The target is molybdenum cofactor guanylyltransferase.

Target sequence: MTALTGVILAGGQGRRMGGQDKGLVLFNGIPLYQHVLQRLRPQVDIVMISANRNLDRYQLSGCTVIPDTLPDYPGPLAGMLSALLAAETEWIAFCSCDTPFVPVDYVDQLWRQREKAPAVWARSAERDHPALALLHRSLAEPLADYLQRGERRLMQFLREQGGHAVQVSQNEAPFRNVNTPEDLGENAE

Starting binder: SVDIDAILAGVKDPWERLRLKIIMRHAIAAATGDSPRARERKRAEYRARGEEKLYYYDDDYDY

All structures here are computed, and every effect on binding is a prediction drawn from them rather than a measurement.

The first variant is Ala29Val/Arg43Ser. The binder's Ala29 grazes the target's Gln148, and its Arg43 has no steady partner. Relative to the parent (the best design so far), predicted binding is unchanged, so the parent stays. The pose shifts, but Val29 still only grazes Gln148 and Ser43 just reaches the target's Asp72, suggesting that both positions are peripheral.

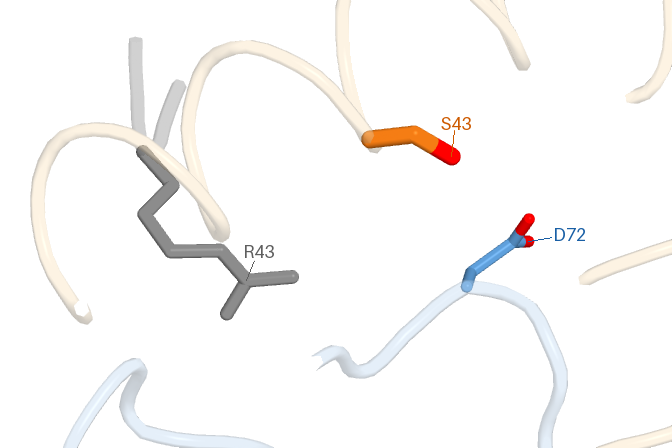
Arg43Ser near Asp72, with the old side chain in gray, the new one in orange and the target in blue. Throughout, dashed lines are the polar contacts of just the one model drawn; some don't hold up in repeat predictions, and the text doesn't count them.

Arg39Lys changes a helix 3 residue that hydrogen-bonds to the backbone of the target's Gln148. Predicted binding is preserved, and the parent is retained. The variant cannot be placed confidently, though lysine's similar charge and flexibility may make it an adequate stand-in.

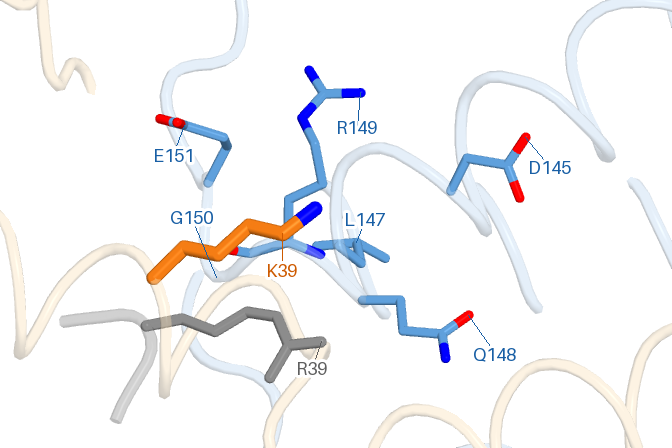
Arg39Lys laid onto the parent's pose, beside target Asp145 and Leu147 through Glu151.

Tyr56Phe removes a hydroxyl from a helix 4 residue with no steady target contact. The mutant is computed to bind about as well as the parent and is not adopted. Phe56 finds no partner either, so the hydroxyl probably contributes little here.

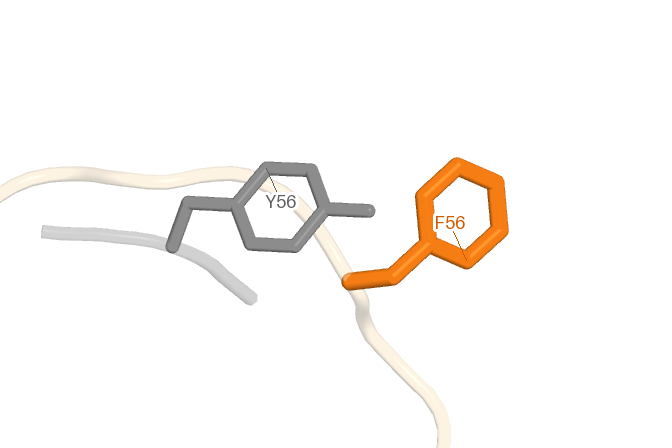
Tyr56Phe, with no target residue close enough to draw.

In Ile22Gln/Arg43Trp/Tyr55Phe, only Ile22 starts with steady contacts, lying in helix 2 against the target's Leu85, Ala140, Glu141 and Ala144. Per the model, the combination probably impairs recognition of the target, and it is dropped. No reliable pose emerges. A polar amide on this largely nonpolar patch is a plausible cause, but the other substitutions may share the blame.

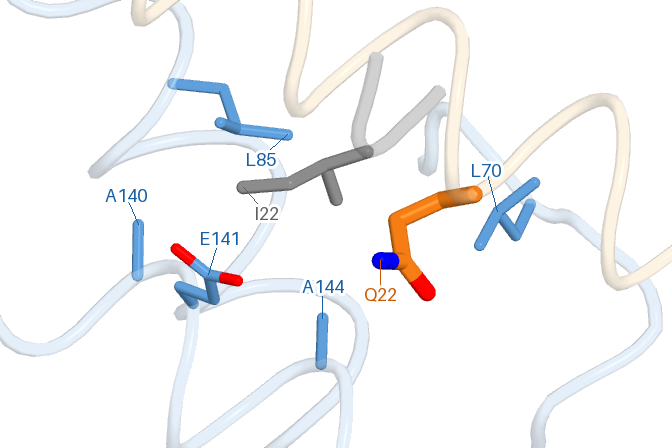
Ile22Gln among target Leu70, Leu85, Ala140, Glu141 and Ala144.

Ile23Phe enlarges a helix 2 residue that has no consistent partner. Its predicted binding is on par with that of the parent, which stays. The pose is uncertain, leaving no evidence that the ring finds anything useful.

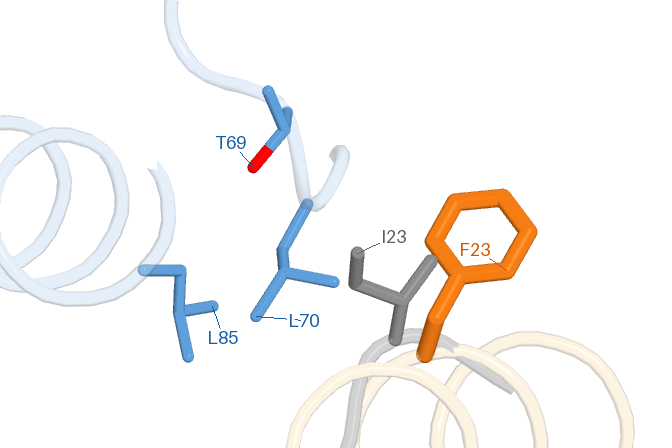
Ile23Phe near target Thr69, Leu70 and Leu85.

Ala30Gly/Asp62Arg alters Ala30, which makes no steady contact, and Asp62 in the binder's C-terminal tail, which hydrogen-bonds to the backbone of the target's Gly14, Arg15 and Arg16, and through its own backbone to Lys22. The pair is predicted to leave the binder about equally potent and is not kept. In a shifted pose, Arg62 sits near the like charges of target Arg16 and Arg127. The binder's Tyr63 loses some packing while its Tyr55 gains a hydrogen bond to target Arg152, so losses and gains may cancel.

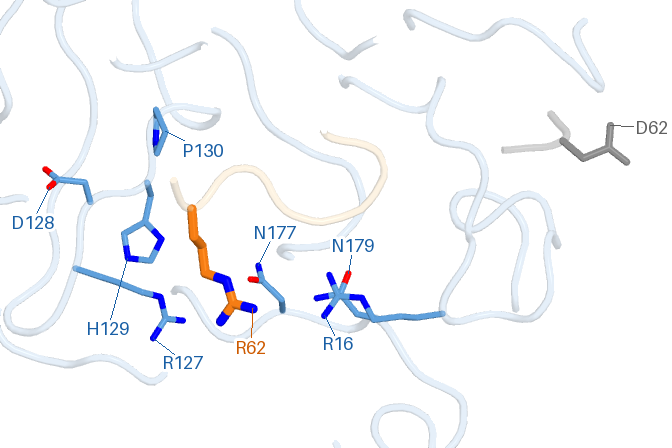
Asp62Arg with nearby target residues including Arg16, Arg127 and Asp128.

Arg19Leu replaces a helix 2 residue resting against the target's Leu85. Predicted binding holds steady, and so does the parent. The model gives no dependable pose, but leucine may supply the same nonpolar contact as arginine's hydrocarbon stem.

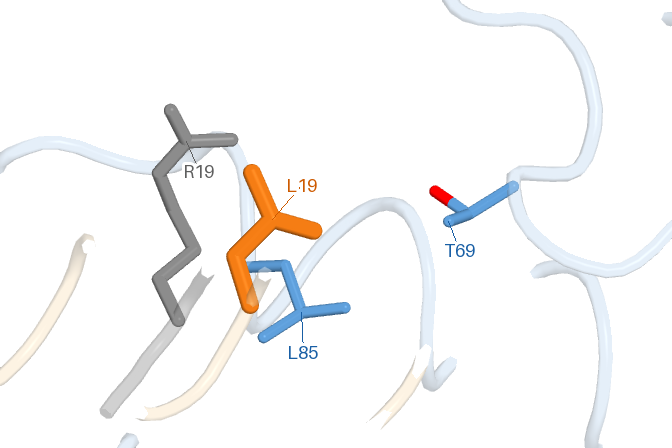
Arg19Leu beside target Thr69 and Leu85.

Asp62Tyr puts an aromatic ring where aspartate bonds to the target's Gly14 to Arg16 loop. Binding under this substitution is expected to be preserved, and it is not carried forward. Although the pose is unresolved, tolerance of both tyrosine and arginine suggests that aspartate is dispensable here.

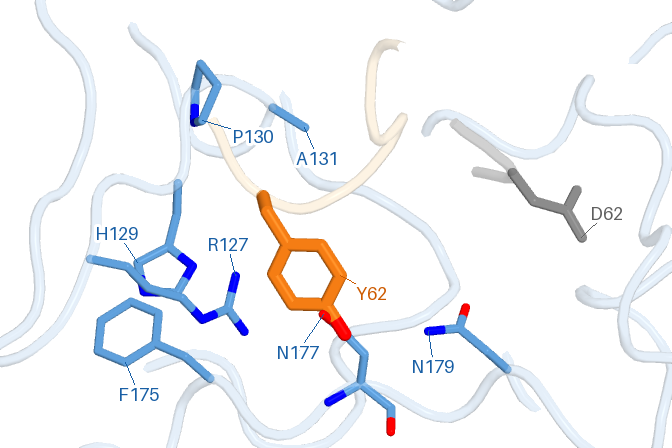
Asp62Tyr laid onto the parent's pose, near target residues including Arg127, His129 and Asn177.

Leu18Tyr changes a helix 2 residue that leans on the target's Glu141. The mutant shows greatly enhanced predicted binding and becomes the parent. Tyr18 keeps that contact and adds hydrogen bonds to the backbone of target Ser138 and Glu141. The pose also shifts, bringing the binder's His26 against target Gln148 and its Ala30 against target Asp72. This lone substitution earns the credit, probably because a long, rigid side chain with a polar tip both anchors and reseats the helix.

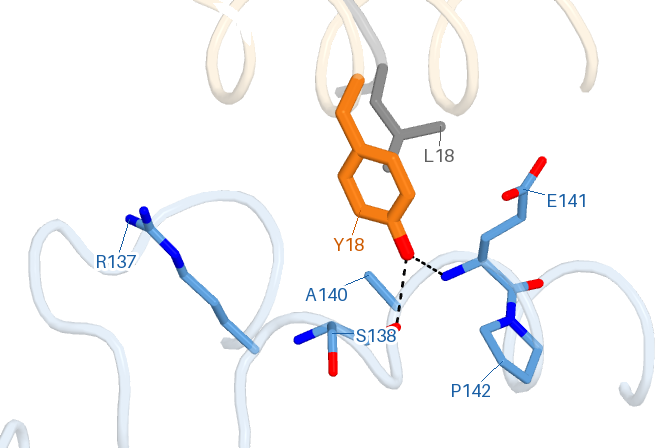
Leu18Tyr beside target Arg137, Ser138, Ala140, Glu141 and Pro142.

Trp15Tyr/Arg19Ile/Ala30Asp changes residues along helix 2. Trp15 lies against the target's Arg137, Arg19 touches Leu85 and now bonds to its backbone, and Ala30 meets Asp72. The model indicates that recognition is probably severely impaired, and the variant is discarded. It has no trustworthy pose. A smaller ring at 15, a lost hydrogen bond donor at 19 and repulsion between Asp30 and the target's Asp72 are all possible causes.

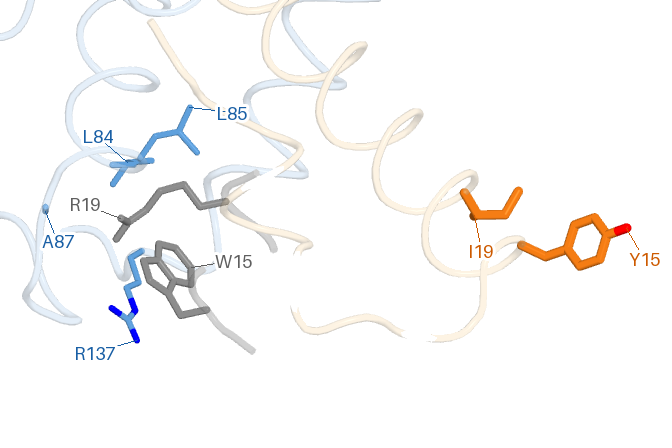
Trp15Tyr and Arg19Ile laid onto the parent's pose, near target Leu84, Leu85, Ala87 and Arg137.

Next is His26Phe/Asp34Glu. His26 sits among the target's Leu70, Tyr73, Ala144 and Gln148 and hydrogen-bonds to Tyr73, while the backbone of Asp34 bonds to target Gln148. Predicted binding is stronger than the parent's, and both substitutions are carried forward. Phe26 gives up the hydrogen bond but also reaches target Leu81 and Leu147, whereas Glu34 has no steady contact. As the pose shifts, the binder's Arg25 bonds to target Gln148 and its Ser35 to target Tyr73. Better filling of a leucine-lined pocket is the likely explanation, though neither substitution is tested alone.

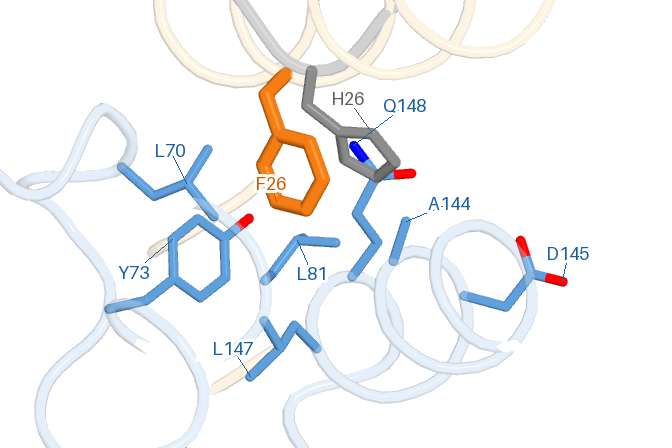
His26Phe among target residues including Leu70, Tyr73, Leu81 and Leu147.

Tyr18Leu/Arg39Tyr/Leu54Asp removes Tyr18's bonds to the backbone of target Ser138 and Glu141, replaces Arg39, now bonded to the backbone of target Asp72, and alters Leu54, which brushes target Arg153. These changes may leave the binder equally potent, according to the prediction, and the parent stands. Leu18 still touches Glu141, Asp54 remains marginal, and Tyr39 lies against the target's Tyr73, Pro74 and Gly150. The binder's Trp15 and Ile22 also gain packing. These gains may offset the lost hydrogen bonds, or Tyr18 may matter less in this parent.

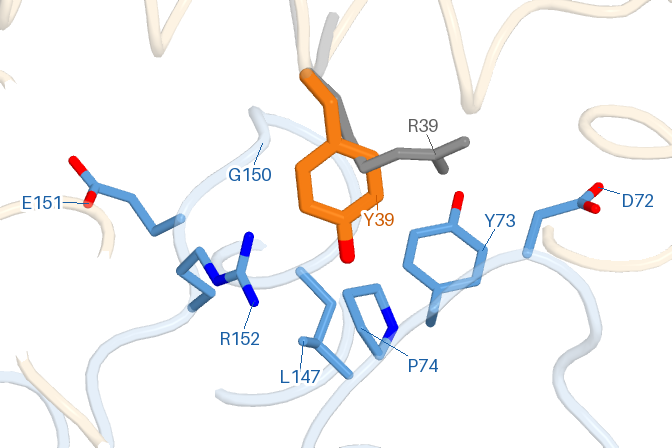
Arg39Tyr near target residues including Tyr73, Pro74 and Gly150.

Arg19Leu/Asp60Glu changes Arg19, which touches the target's Leu85 and bonds to its backbone, and tail residue Asp60, which just reaches target Arg16. Predicted binding deteriorates sharply, and the variant is set aside. Leu19 keeps the packing without the hydrogen bond, while Glu60 bonds to Arg16 through its backbone. The contacts do not readily explain so large a drop. Arg19Leu was neutral earlier, so either the arginine's bond, absent then, has become important or the longer Glu60 is costly.

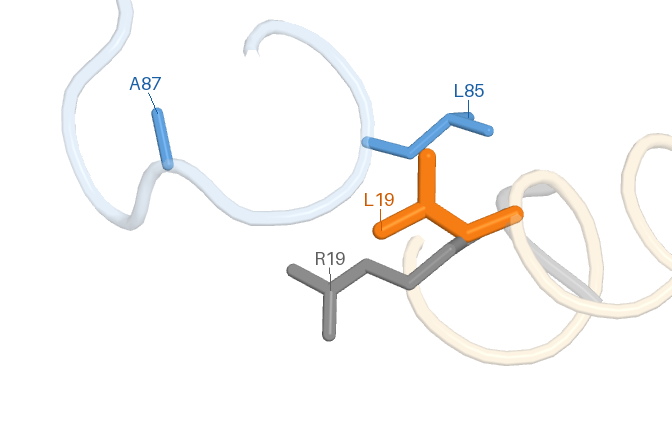
Arg19Leu beside target Leu85 and Ala87.

In Ala30Leu/Arg39Gly, the outgoing alanine skims the target's Asp72 and the arginine bonds to that residue's backbone. Modelled binding is impaired, so the parent remains. Leu30 only brushes target Pro71 and Asp72, Gly39 makes scant contact, and the binder's Asp58 loses its bond to the backbone of target Leu154. Since lysine and tyrosine were tolerated at 39, losing side-chain bulk and helix stability may be the problem, although Leu30 could contribute.

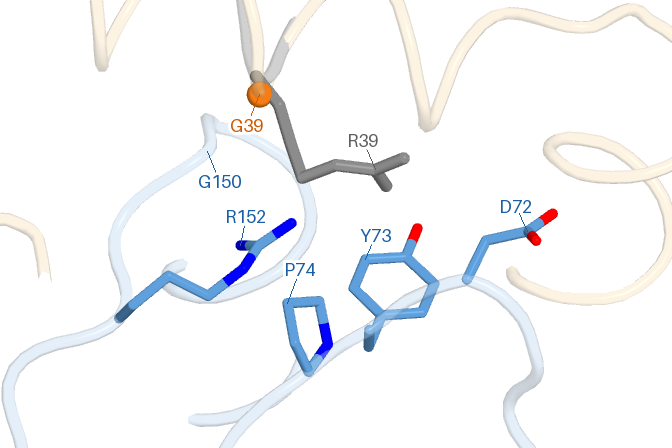
Arg39Gly near target Asp72, Tyr73, Pro74, Gly150 and Arg152.

Phe26Tyr/Ala38Gln/Asp58Glu involves Phe26 in the target's leucine-lined pocket, Ala38 against target Arg149, and Asp58, bonded to the backbone of target Leu154. The mutant's predicted binding is greatly diminished, and it is not kept. With no confident structure, the cause is open. Burying a hydroxyl among leucines could be costly, as could lengthening the side chain at 38 or 58.

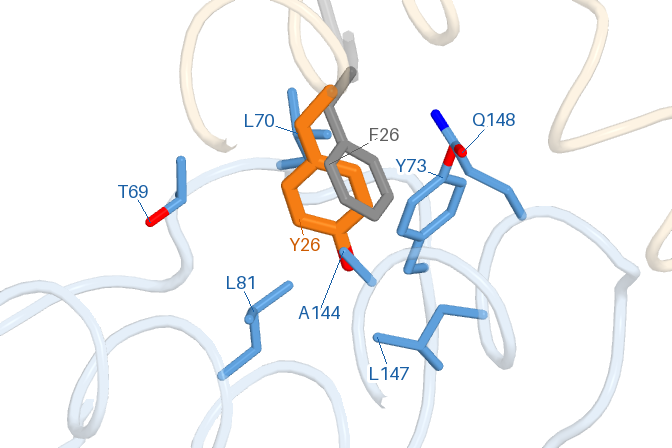
Phe26Tyr among target residues including Leu70, Tyr73, Leu81 and Leu147.

Phe26Leu/Pro36Arg/Asp62Asn changes the same pocket residue, along with Pro36, which has no steady partner, and Asp62, now salt-bridged to the target's Lys22. Per the model, the set probably enhances recognition, and it becomes the parent. Leu26 retains target Leu70, Tyr73, Ala144 and Gln148 but no longer reaches Leu81 or Leu147. Arg36 makes no steady contact, and Asn62 bonds through its backbone to target Ser96. The binder's Ile23 now meets target Thr69, and its Ala30 and Ser35 engage target Asp72. A smaller hydrophobic residue may let the helix settle better, but the gain belongs to the set as a whole.

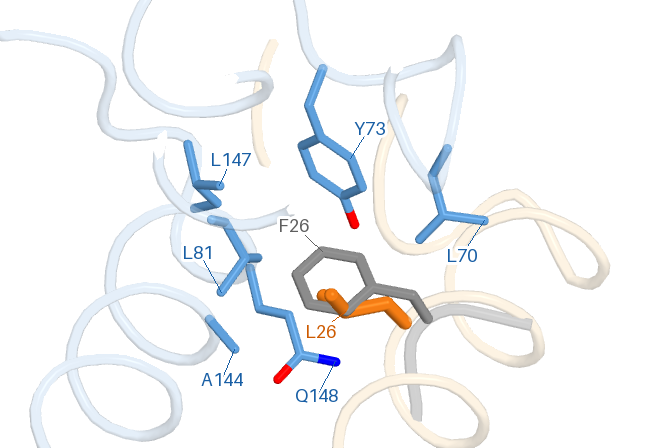
Phe26Leu among target Leu70, Tyr73, Leu81, Ala144, Leu147 and Gln148.

Ile22Ala/Asp60Ser shortens Ile22, which covers the target's Leu85, Ala140 and Glu141, and Asp60, whose backbone bonds to target Arg16. This variant's predicted binding is far weaker than the parent's, and it is dropped. Ala22 hardly reaches target Leu85 and Ala144, while Ser60 moves against target Pro76. The binder's Tyr56 and Asp58 also lose contacts. Both an underfilled hydrophobic patch and a rearranged tail probably contribute.

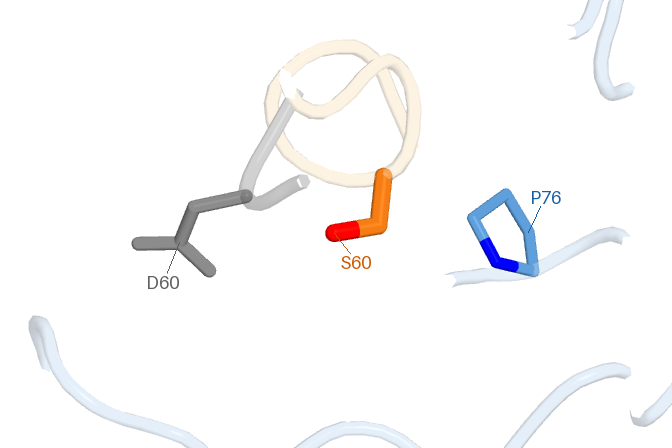
Asp60Ser next to target Pro76.

The best design overall is the one produced by Phe26Leu/Pro36Arg/Asp62Asn. It differs from the start by Leu18Tyr/His26Leu/Asp34Glu/Pro36Arg/Asp62Asn, has a confidently modelled interface and is predicted to bind far better.

Final binder: SVDIDAILAGVKDPWERYRLKIIMRLAIAAATGESRRARERKRAEYRARGEEKLYYYDDDYNY

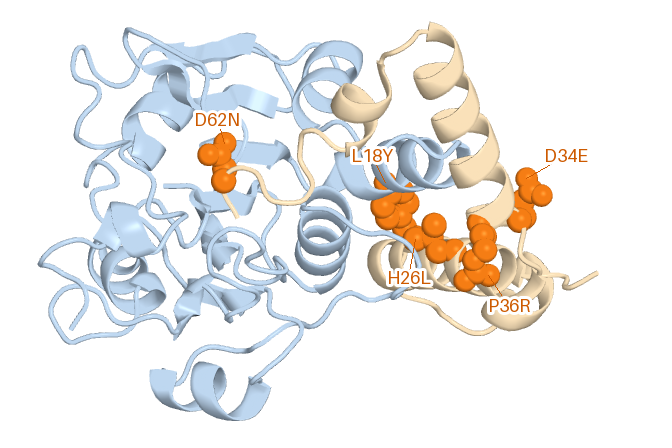
The final complex, with the target in pale blue, the binder in pale orange and the substituted side chains as orange spheres.

The predictions favor a binder whose helix 2 presents nonpolar side chains to the target's Leu70, Tyr73, Leu85 and Ala144, with isoleucine at 22 and leucine or phenylalanine at 26. Around this core, they favor Tyr18 reaching the backbone of target Ser138 and Glu141, the clearest single gain, though compensation for its loss seems possible. The best design also keeps Trp15 against target Arg137, Arg19 against target Leu85, and Arg25 paired with target Glu141 and Asp145.

In helix 3, position 39 appears to need a substantial side chain near the target's Asp72 to Pro74. In the tail, the models favor keeping Asp58 by target Leu154 and Asp60 by target Arg16. Tyr63, never varied, nestles among target Leu9, Gly11, Gly12, Gly75 and Pro76, while position 62 tolerates varied chemistry.

The choices to avoid are a small or polar residue at 22, tyrosine at 26, an acid at 30, glycine at 39 and replacement of Asp60, along with removing Arg19 once it bonds to the target's backbone. Each appears only in combination with other substitutions, so these are cautions from the predictions rather than isolated effects.